Side-chain changes in a minibinder designed against a bacterial cytoplasmic protein

The target is a bacterial cytoplasmic protein, or possibly one domain of it: MKNVVLFAFRGDSMCFIHVLLYGIELSESGINIRVVLEGESTKLIPELYNENSPLYNLAQKAIKLNLFEGVCKACSTMMGTIEEAKKRNLNILSDMSGHAGMARFINNGFEVITF

The starting binder has the sequence: GRGRRGGAASEEERREALRRQREYLRAMRRARRDPRRRAAVVAAFGPWNIRLYMRSPELFMEVADEAEREVEREQ

Computed backbone of the complex, before any changes:
């Protein structure tokens, strides 16, 4: 089975919609897929749970498929979304100086794709 | 001495950093789910948050955690 992790860095909603679409597509194709929110994408965390957000339906599908590996602690703190992430029980990742590192994915055979 | 300056400056830096982090968290809570207000708060505090992290990732993470605990107690 192939292992893929998508690292979303950009906070642009049009870009992030594609992260969600690929995550769902790869998961439904039987690939072991994970999504990590890094950088400015952590500002989008409240929108994943806001039914009025254009991201909501795709984000909720990704949540039901258990695609979110976690979110960067330092970046979600800087973007003011860390409390929402904790409230929603998202994993808070901080293994690289407070950020979500890539090494553990690469060491475990994941292909890393960045957005 | 210069070796001790790091310790004294770190204490002053820590107090100021903690104060600023509390201000940031309170401002974000007041903005709640309003995208315009949240964006304005991030813009106002963003350069300072980045500078603090670049100066010391450890200090930034410590004061961020402490500020969260303090503001949570106020709820």
């Amino acid at each position: 089975m192939k292992n893929v992790v998508l690292f979303a860095f950009r906070g642009d909603s049009m870009c992030f919609i594609h992260v969600l679409l690929y995550g769902i597509e790869l998961s439904e194709s039987g690939i072991n897929i994970r999504v990590v929110l890094e950088g400015e994408s952590t500002k989008l965390i409240p929108e994943l749970y806001n039914e009025n957000s254009p991201l909501y339906n795709l984000a909720q599908k990704a949540i039901k498929l258990n695609l979110f590996e976690g979110v960067c602690k330092a970046c979600s703190t800087m973007m003011g979304t860390i409390e929402e992430a904790k409230k929603r029980n998202l994993n808070i990742l901080s293994d690289m100086s407070g950020h979500a590192g890539m090494a553990r994915f690469i060491n475990n055979g994941f292909e890393v794709i960045t957005f | 001495g210069r070796g001790r300056r790091g310790g004294a400056a770190s204490e002053e830096e820590r107090r100021e950093a903690l104060r600023r982090q509390r201000e940031y968290l309170r401002a974000m809570r007041r903005a709640r789910r309003d995208p315009r207000r949240r964006a304005a708060v991030v813009a106002a505090f963003g350069p300072w948050n980045i500078r603090l992290y670049m100066r010391s990732p450890e200090l930034f993470m410590e004061v961020a955690d402490e500020a969260e605990r303090e503001v949570e107690r106020e709820q």

All structures and effects described here are computed predictions, and no binding was measured.

The first step, R29H + D65Q, alters the binder's salt bridges from R29 in helix 1 to target E83 and from D65 in helix 3 to target K73. Predicted binding is much weaker, and the starting design is retained. The variant has no reliable placement on the target. Glutamine is neutral and histidine mostly so, making lost charge pairing a plausible cause.

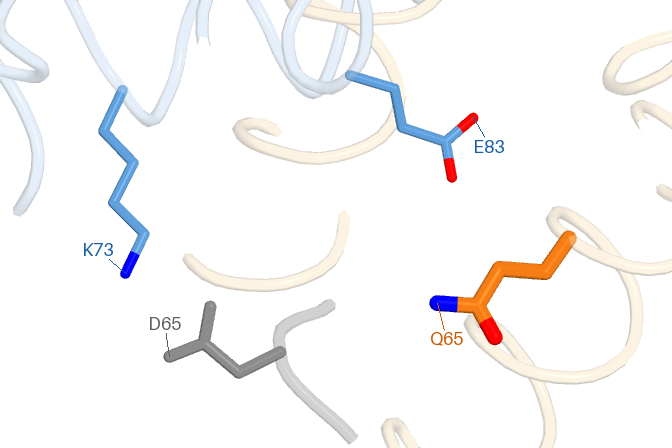
D65Q overlaid on the earlier pose near target K73 and E83, with the old side chain gray, the new one orange and target residues blue. Throughout, dashed lines are the polar contacts of just the one model drawn; some don't hold up in repeat predictions, and the text doesn't count them.

In M28N + D65Q, the same mutation of the bridge to target K73 is paired with one at M28, which lies against target G80 from helix 1. Predicted binding is essentially unchanged, and neither mutation is kept. N28 still rests on G80, while Q65 hydrogen-bonds to K73. A neutral partner for this lysine thus seems tolerable, which casts suspicion on R29H in the previous step.

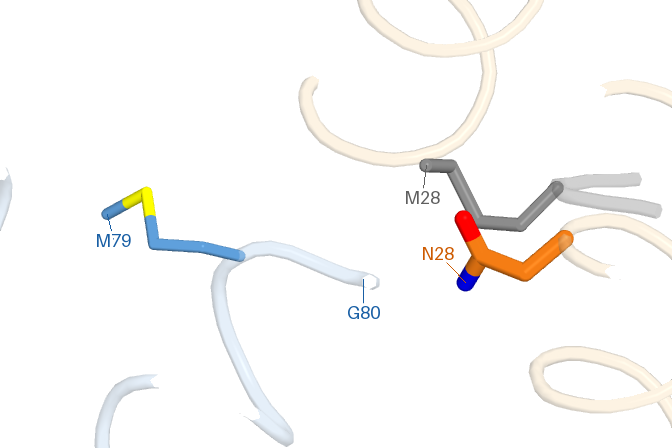
M28N beside target M79 and G80.

D65K + E68M replaces the helix 3 acids that pair with target K73 and K86, respectively. Compared with the starting design, predicted binding is greatly reduced. No dependable pose emerges. K65 would face another positive charge and methionine cannot form a salt bridge, so the helix probably ceases to complement these lysines.

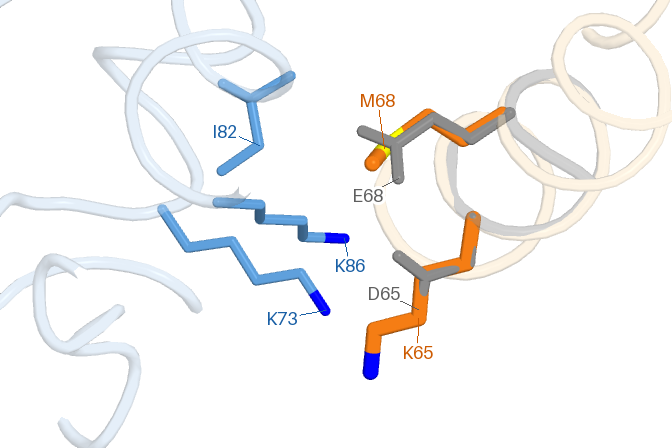
E68M and D65K overlaid on the earlier pose near target K73, I82 and K86.

Next comes R33Q + R38L. The binder's loop residue R33 sits near the like-charged target R88, and R38 in helix 2 hydrogen-bonds to the backbone of target G80. The pair gives much weaker predicted binding and an uncertain pose. Removing a repulsion should do little harm, so the likelier problem is that leucine has no side-chain donor to offer G80.

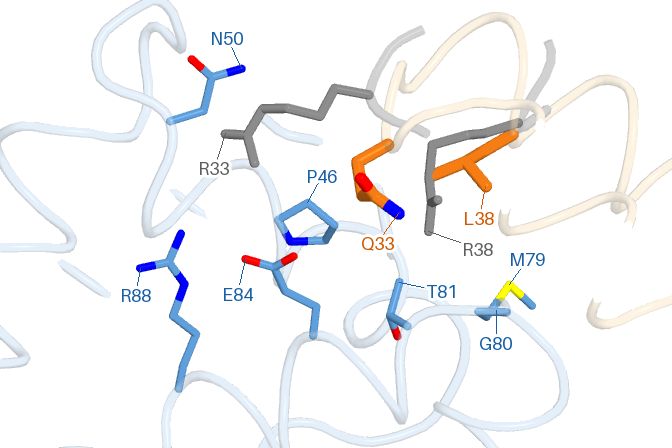
R38L and R33Q overlaid on the earlier pose near target M79, G80, T81 and R88.

Y24R + V42A changes a helix 1 tyrosine that both lies against target M78 and G80 and hydrogen-bonds to their backbone, along with a helix 2 valine touching target M79. Predicted binding is sharply reduced, with no clear docking position. Arginine lacks the rigid ring and alanine has less reach than valine, so both may loosen the fit around the target methionines.

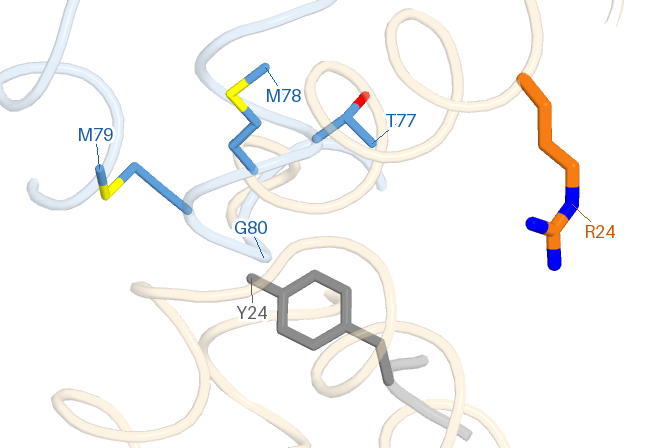
Y24R overlaid on the earlier pose near target T77, M78, M79 and G80.

The following step is Q21I + Y53E. Binder Q21 in helix 1 only grazes target T77, whereas Y53 in helix 2 covers target M78 and H99 and hydrogen-bonds to H99 and the S97 backbone. Predicted binding is much weaker, and the binder cannot be placed with confidence. The tyrosine is the more likely loss, since glutamate puts a charge where an aromatic ring met a nonpolar side chain.

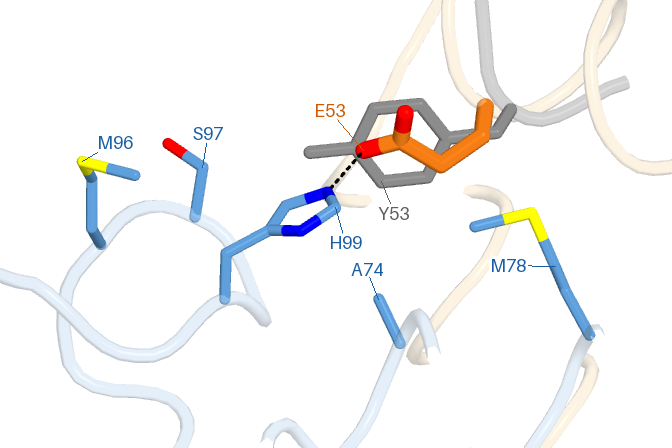
Y53E among target M78, M96, S97 and H99.

R29F + N49H alters the binder's bridge to target E83 and a helix 2 asparagine in faint contact with target M78. Here predicted binding is far weaker than for the starting design, and the pose is unresolved. Phenylalanine cannot pair with a carboxylate, which fits a role for R29, although H49 may also contribute.

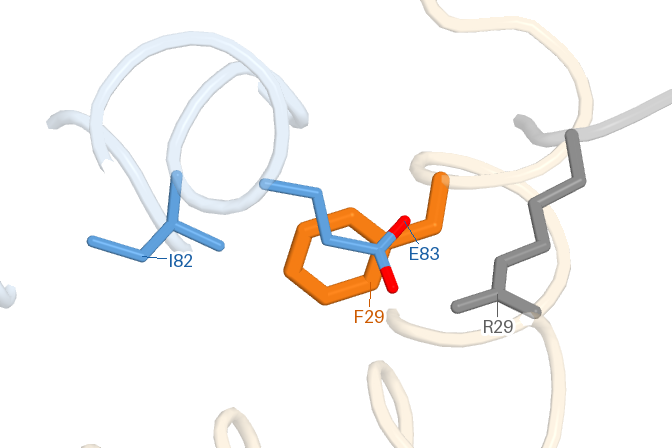
R29F overlaid on the earlier pose near target I82 and E83.

With N49I + E68D, the asparagine at the edge of target M78 becomes a branched hydrophobic residue, and the acid paired with target K86 is shortened. Predicted binding is reduced. No trustworthy pose is available to explain why, though isoleucine may be an awkward shape this close to M78.

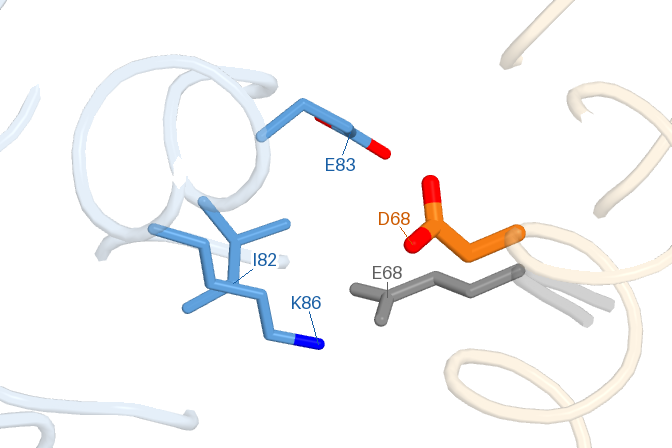
E68D near target I82, E83 and K86.

Y53L + F60W changes the binder tyrosine spanning target M78, S97 and H99, and the helix 3 phenylalanine resting on target T77 and M78. The result is much weaker predicted binding, without a well-defined complex. Leucine cannot make the tyrosine's hydrogen bonds, and tryptophan may be too large for the space beside M78.

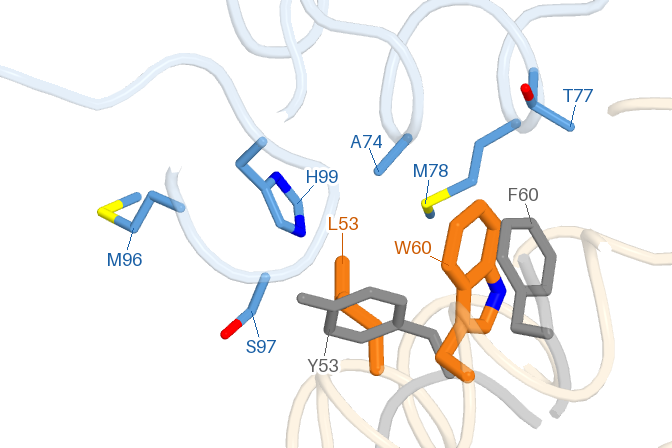
Y53L and F60W around target A74, T77, M78, S97 and H99.

In A9P + M61D, binder A9 in helix 1 has no lasting contact with the target, while M61 in helix 3 lies across target K73, A74 and G98. Predicted binding is greatly reduced, and the placement is unreliable. Aspartate is short and costly to shield from water, so it probably suits this patch poorly despite the nearby lysine. Proline could also disturb helix 1.

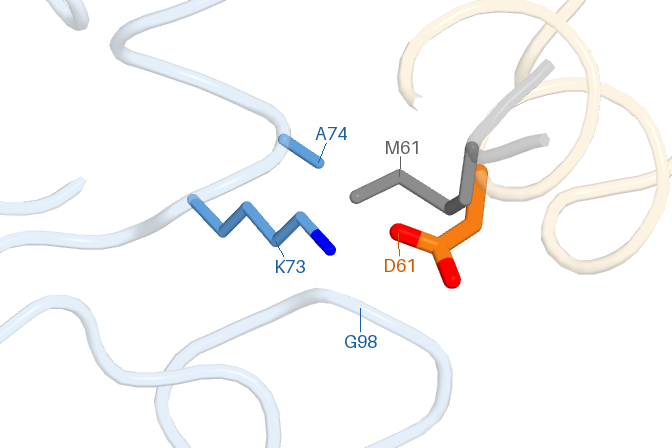
M61D beside target K73, A74 and G98.

Y53M + F60W returns to the binder's aromatic residues on target M78, of which Y53 also bonds to S97 and H99 and F60 also touches T77. Predicted binding is much weaker, again with no secure pose. Flexible methionine, like leucine, lacks the ring and hydroxyl of tyrosine, but because F60W accompanies both, the two positions cannot be judged separately.

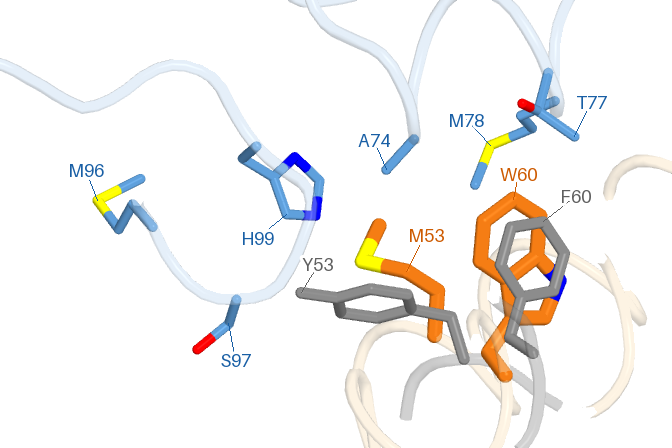
Y53M and F60W around target A74, T77, M78, S97 and H99.

R29K + R38A replaces the binder arginines that reach target E83 and the G80 backbone. This combination has weaker predicted binding and no convincing pose. Lysine preserves the charge at position 29, whereas alanine removes the donor at 38. That points tentatively to R38, although lysine may not reproduce the geometry of arginine's salt bridge.

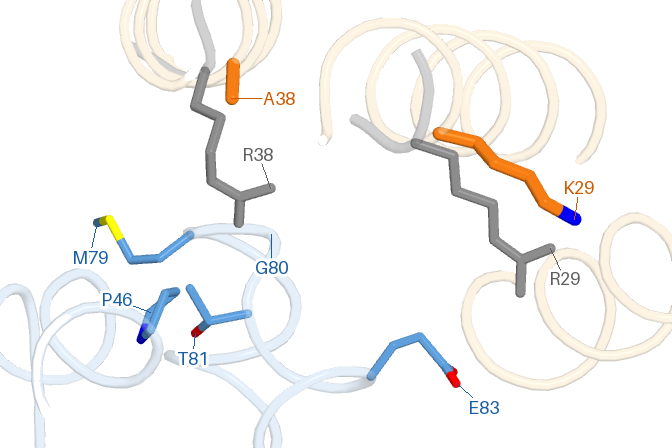
R38A and R29K near target M79, G80, T81 and E83.

F45H + M61D combines a mutation in helix 2, where F45 makes no persistent target contact, with one at the methionine covering target K73, A74 and G98. Predicted binding is reduced by a wide margin, and docking is uncertain. M61D has now accompanied large losses with different partners, supporting a need for nonpolar contact here, though F45H might also unsettle the binder's fold.

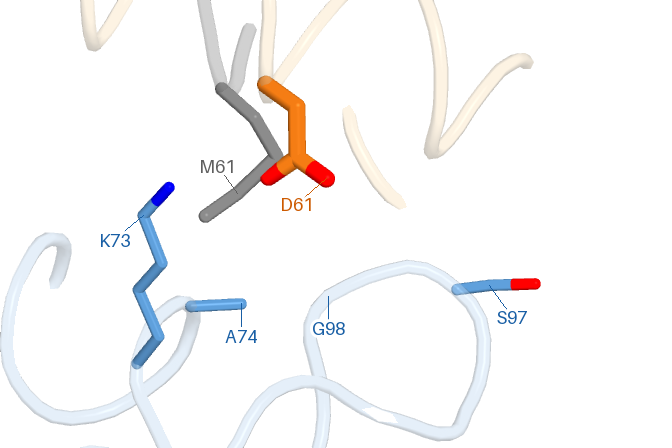
M61D near target K73, A74, S97 and G98.

Q21M + N49Q, still applied to the starting design, changes binder residues that only brush target T77 and M78, respectively. Predicted binding is much stronger, and this becomes the best design so far. Q49 now sits against M78, binder F60 gains contact with target A74, and M21 has no consistent target contact. The extra methylene of glutamine probably provides the reach that asparagine lacked, although an indirect contribution from M21 cannot be excluded. The gain comes even though binder R33 moves near the like-charged target K87.

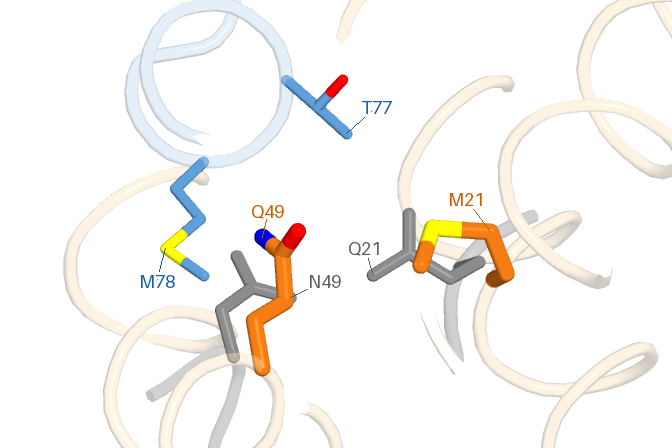
N49Q and Q21M beside target T77 and M78.

On this new background, R33D + M61W reverses the binder charge near target K87 and R88 and enlarges the residue lying on target K73, A74 and G98. Predicted binding is far weaker, so both mutations are dropped. No pose can be assigned confidently. Aspartate ought to suit its basic neighbours, which suggests that the bulky tryptophan fails to fit where a slender methionine does.

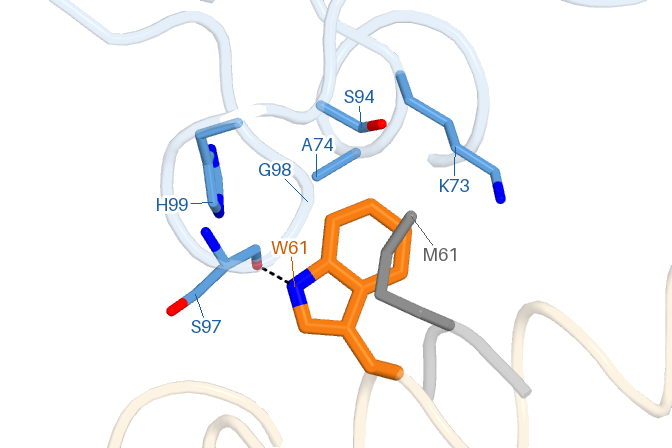
M61W near target K73, A74, S97, G98 and H99.

R38M + Q49F alters the binder's hydrogen-bond donor to target G80 and the glutamine resting on target M78. Relative to the best design so far, predicted binding is greatly reduced. F49 maintains contact with M78, but M38 loses the hydrogen bond and only skims target M79. Together with the leucine and alanine variants, this suggests that position 38 needs a long donor, though each was tested with a second mutation.

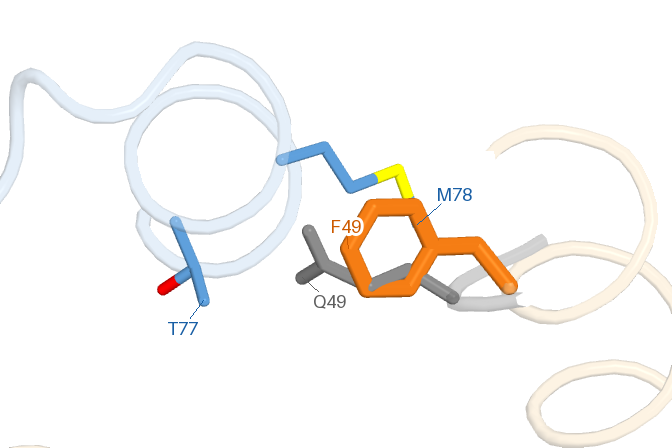
Q49F beside target T77 and M78.

In V42E + E68D, the binder valine on target M79 becomes an acid, and the partner of target K86 is shortened. Much weaker predicted binding follows. D68 preserves the salt bridge, while E42 hardly reaches M79. The loss is therefore more readily explained by exchanging nonpolar contact for a charge beside the methionine.

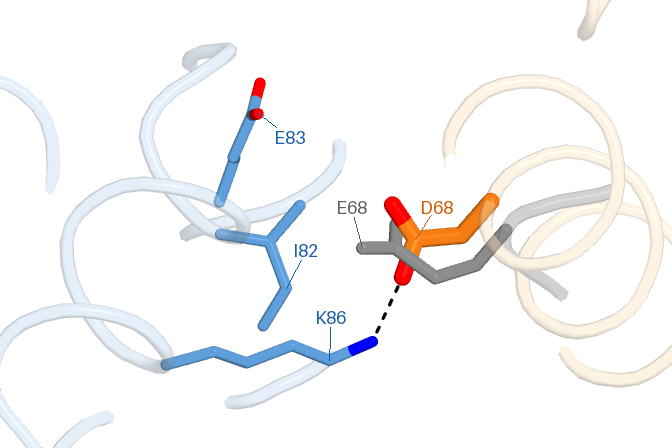
E68D beside target I82, E83 and K86.

Y53V + D65G removes the binder ring that contacts target M78, S97 and H99 and the acid that pairs with target K73. Predicted binding is severely reduced, leaving no credible pose. Valine offers neither the reach nor the hydrogen bonds of tyrosine, while glycine abandons K73 and may destabilize helix 3.

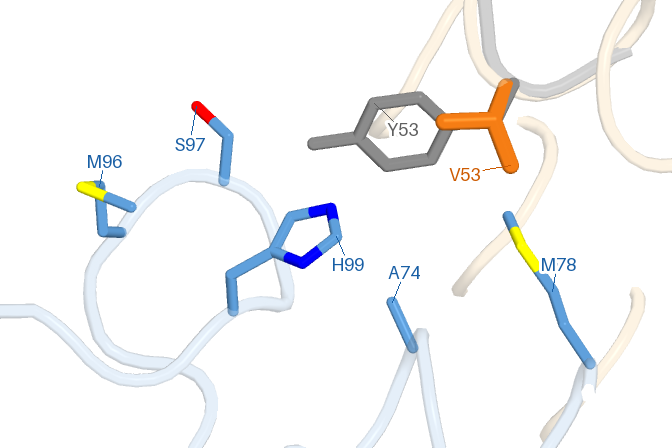
Y53V overlaid on the earlier pose near target M78, M96, S97 and H99.

L25Y + G46L changes binder positions in helices 1 and 2, neither of which has a regular contact with the target. Predicted binding is improved over the best design so far, and both mutations are kept. Y25 lies against target E83, and L46 against target M78 and M79. Leucine probably fills space that glycine left empty and favors the helix, while tyrosine extends the contact surface, but their contributions cannot be separated. Binder R33 also leaves the vicinity of target R88, whereas binder E68 approaches the like-charged target E83.

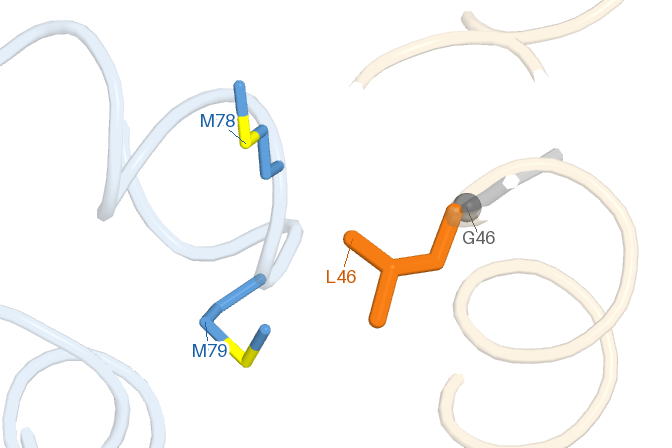
G46L beside target M78 and M79.

The best design overall carries Q21M + L25Y + G46L + N49Q. Its interface is modelled with confidence, and its predicted binding is much stronger than that of the starting design.

Its sequence is: GRGRRGGAASEEERREALRRMREYYRAMRRARRDPRRRAAVVAAFLPWQIRLYMRSPELFMEVADEAEREVEREQ

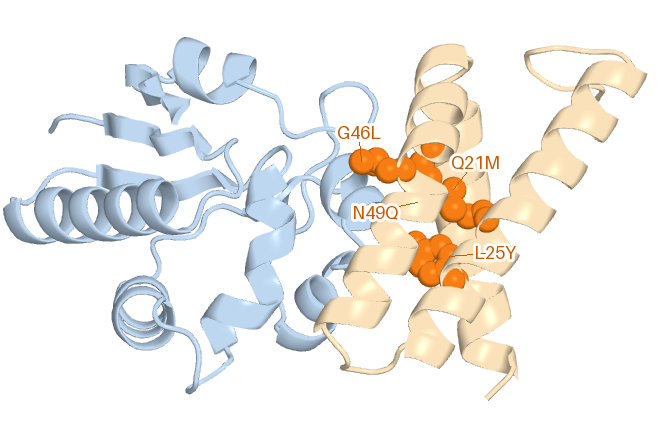
The final complex, with the target pale blue, the binder pale orange and side chains that differ from the start as orange spheres.

The predictions favor a binder that closely surrounds target M78 and M79. In the best design this is done by nonpolar V42 and L46, aromatic Y53 and F60, and Q49, which has the length to reach M78. Tyrosine and arginine appear valuable for their hydrogen bonds: binder Y24 engages the backbone of target T77, M78 and G80, R38 that of G80, and Y53 both H99 and the S97 backbone. A flexible, nonpolar M61 suits target K73, A74 and G98.

At the rim, the predictions favor an acid or a neutral hydrogen-bonding side chain at binder position 65 for target K73, and an acid at 68 for target K86. Near target E83, Y25 adds contact, and R29 is prudent to retain, although its salt bridge is not among the final contacts. Position 28 appears to accept either methionine or asparagine. Since the mutations came in pairs, all these assignments remain inferences. The changes to avoid are those that put acids at binder positions 42, 53 or 61, place tryptophan at 60 or 61, put a positive charge opposite target K73, or remove the hydrogen-bonding groups at 24, 38 and 53.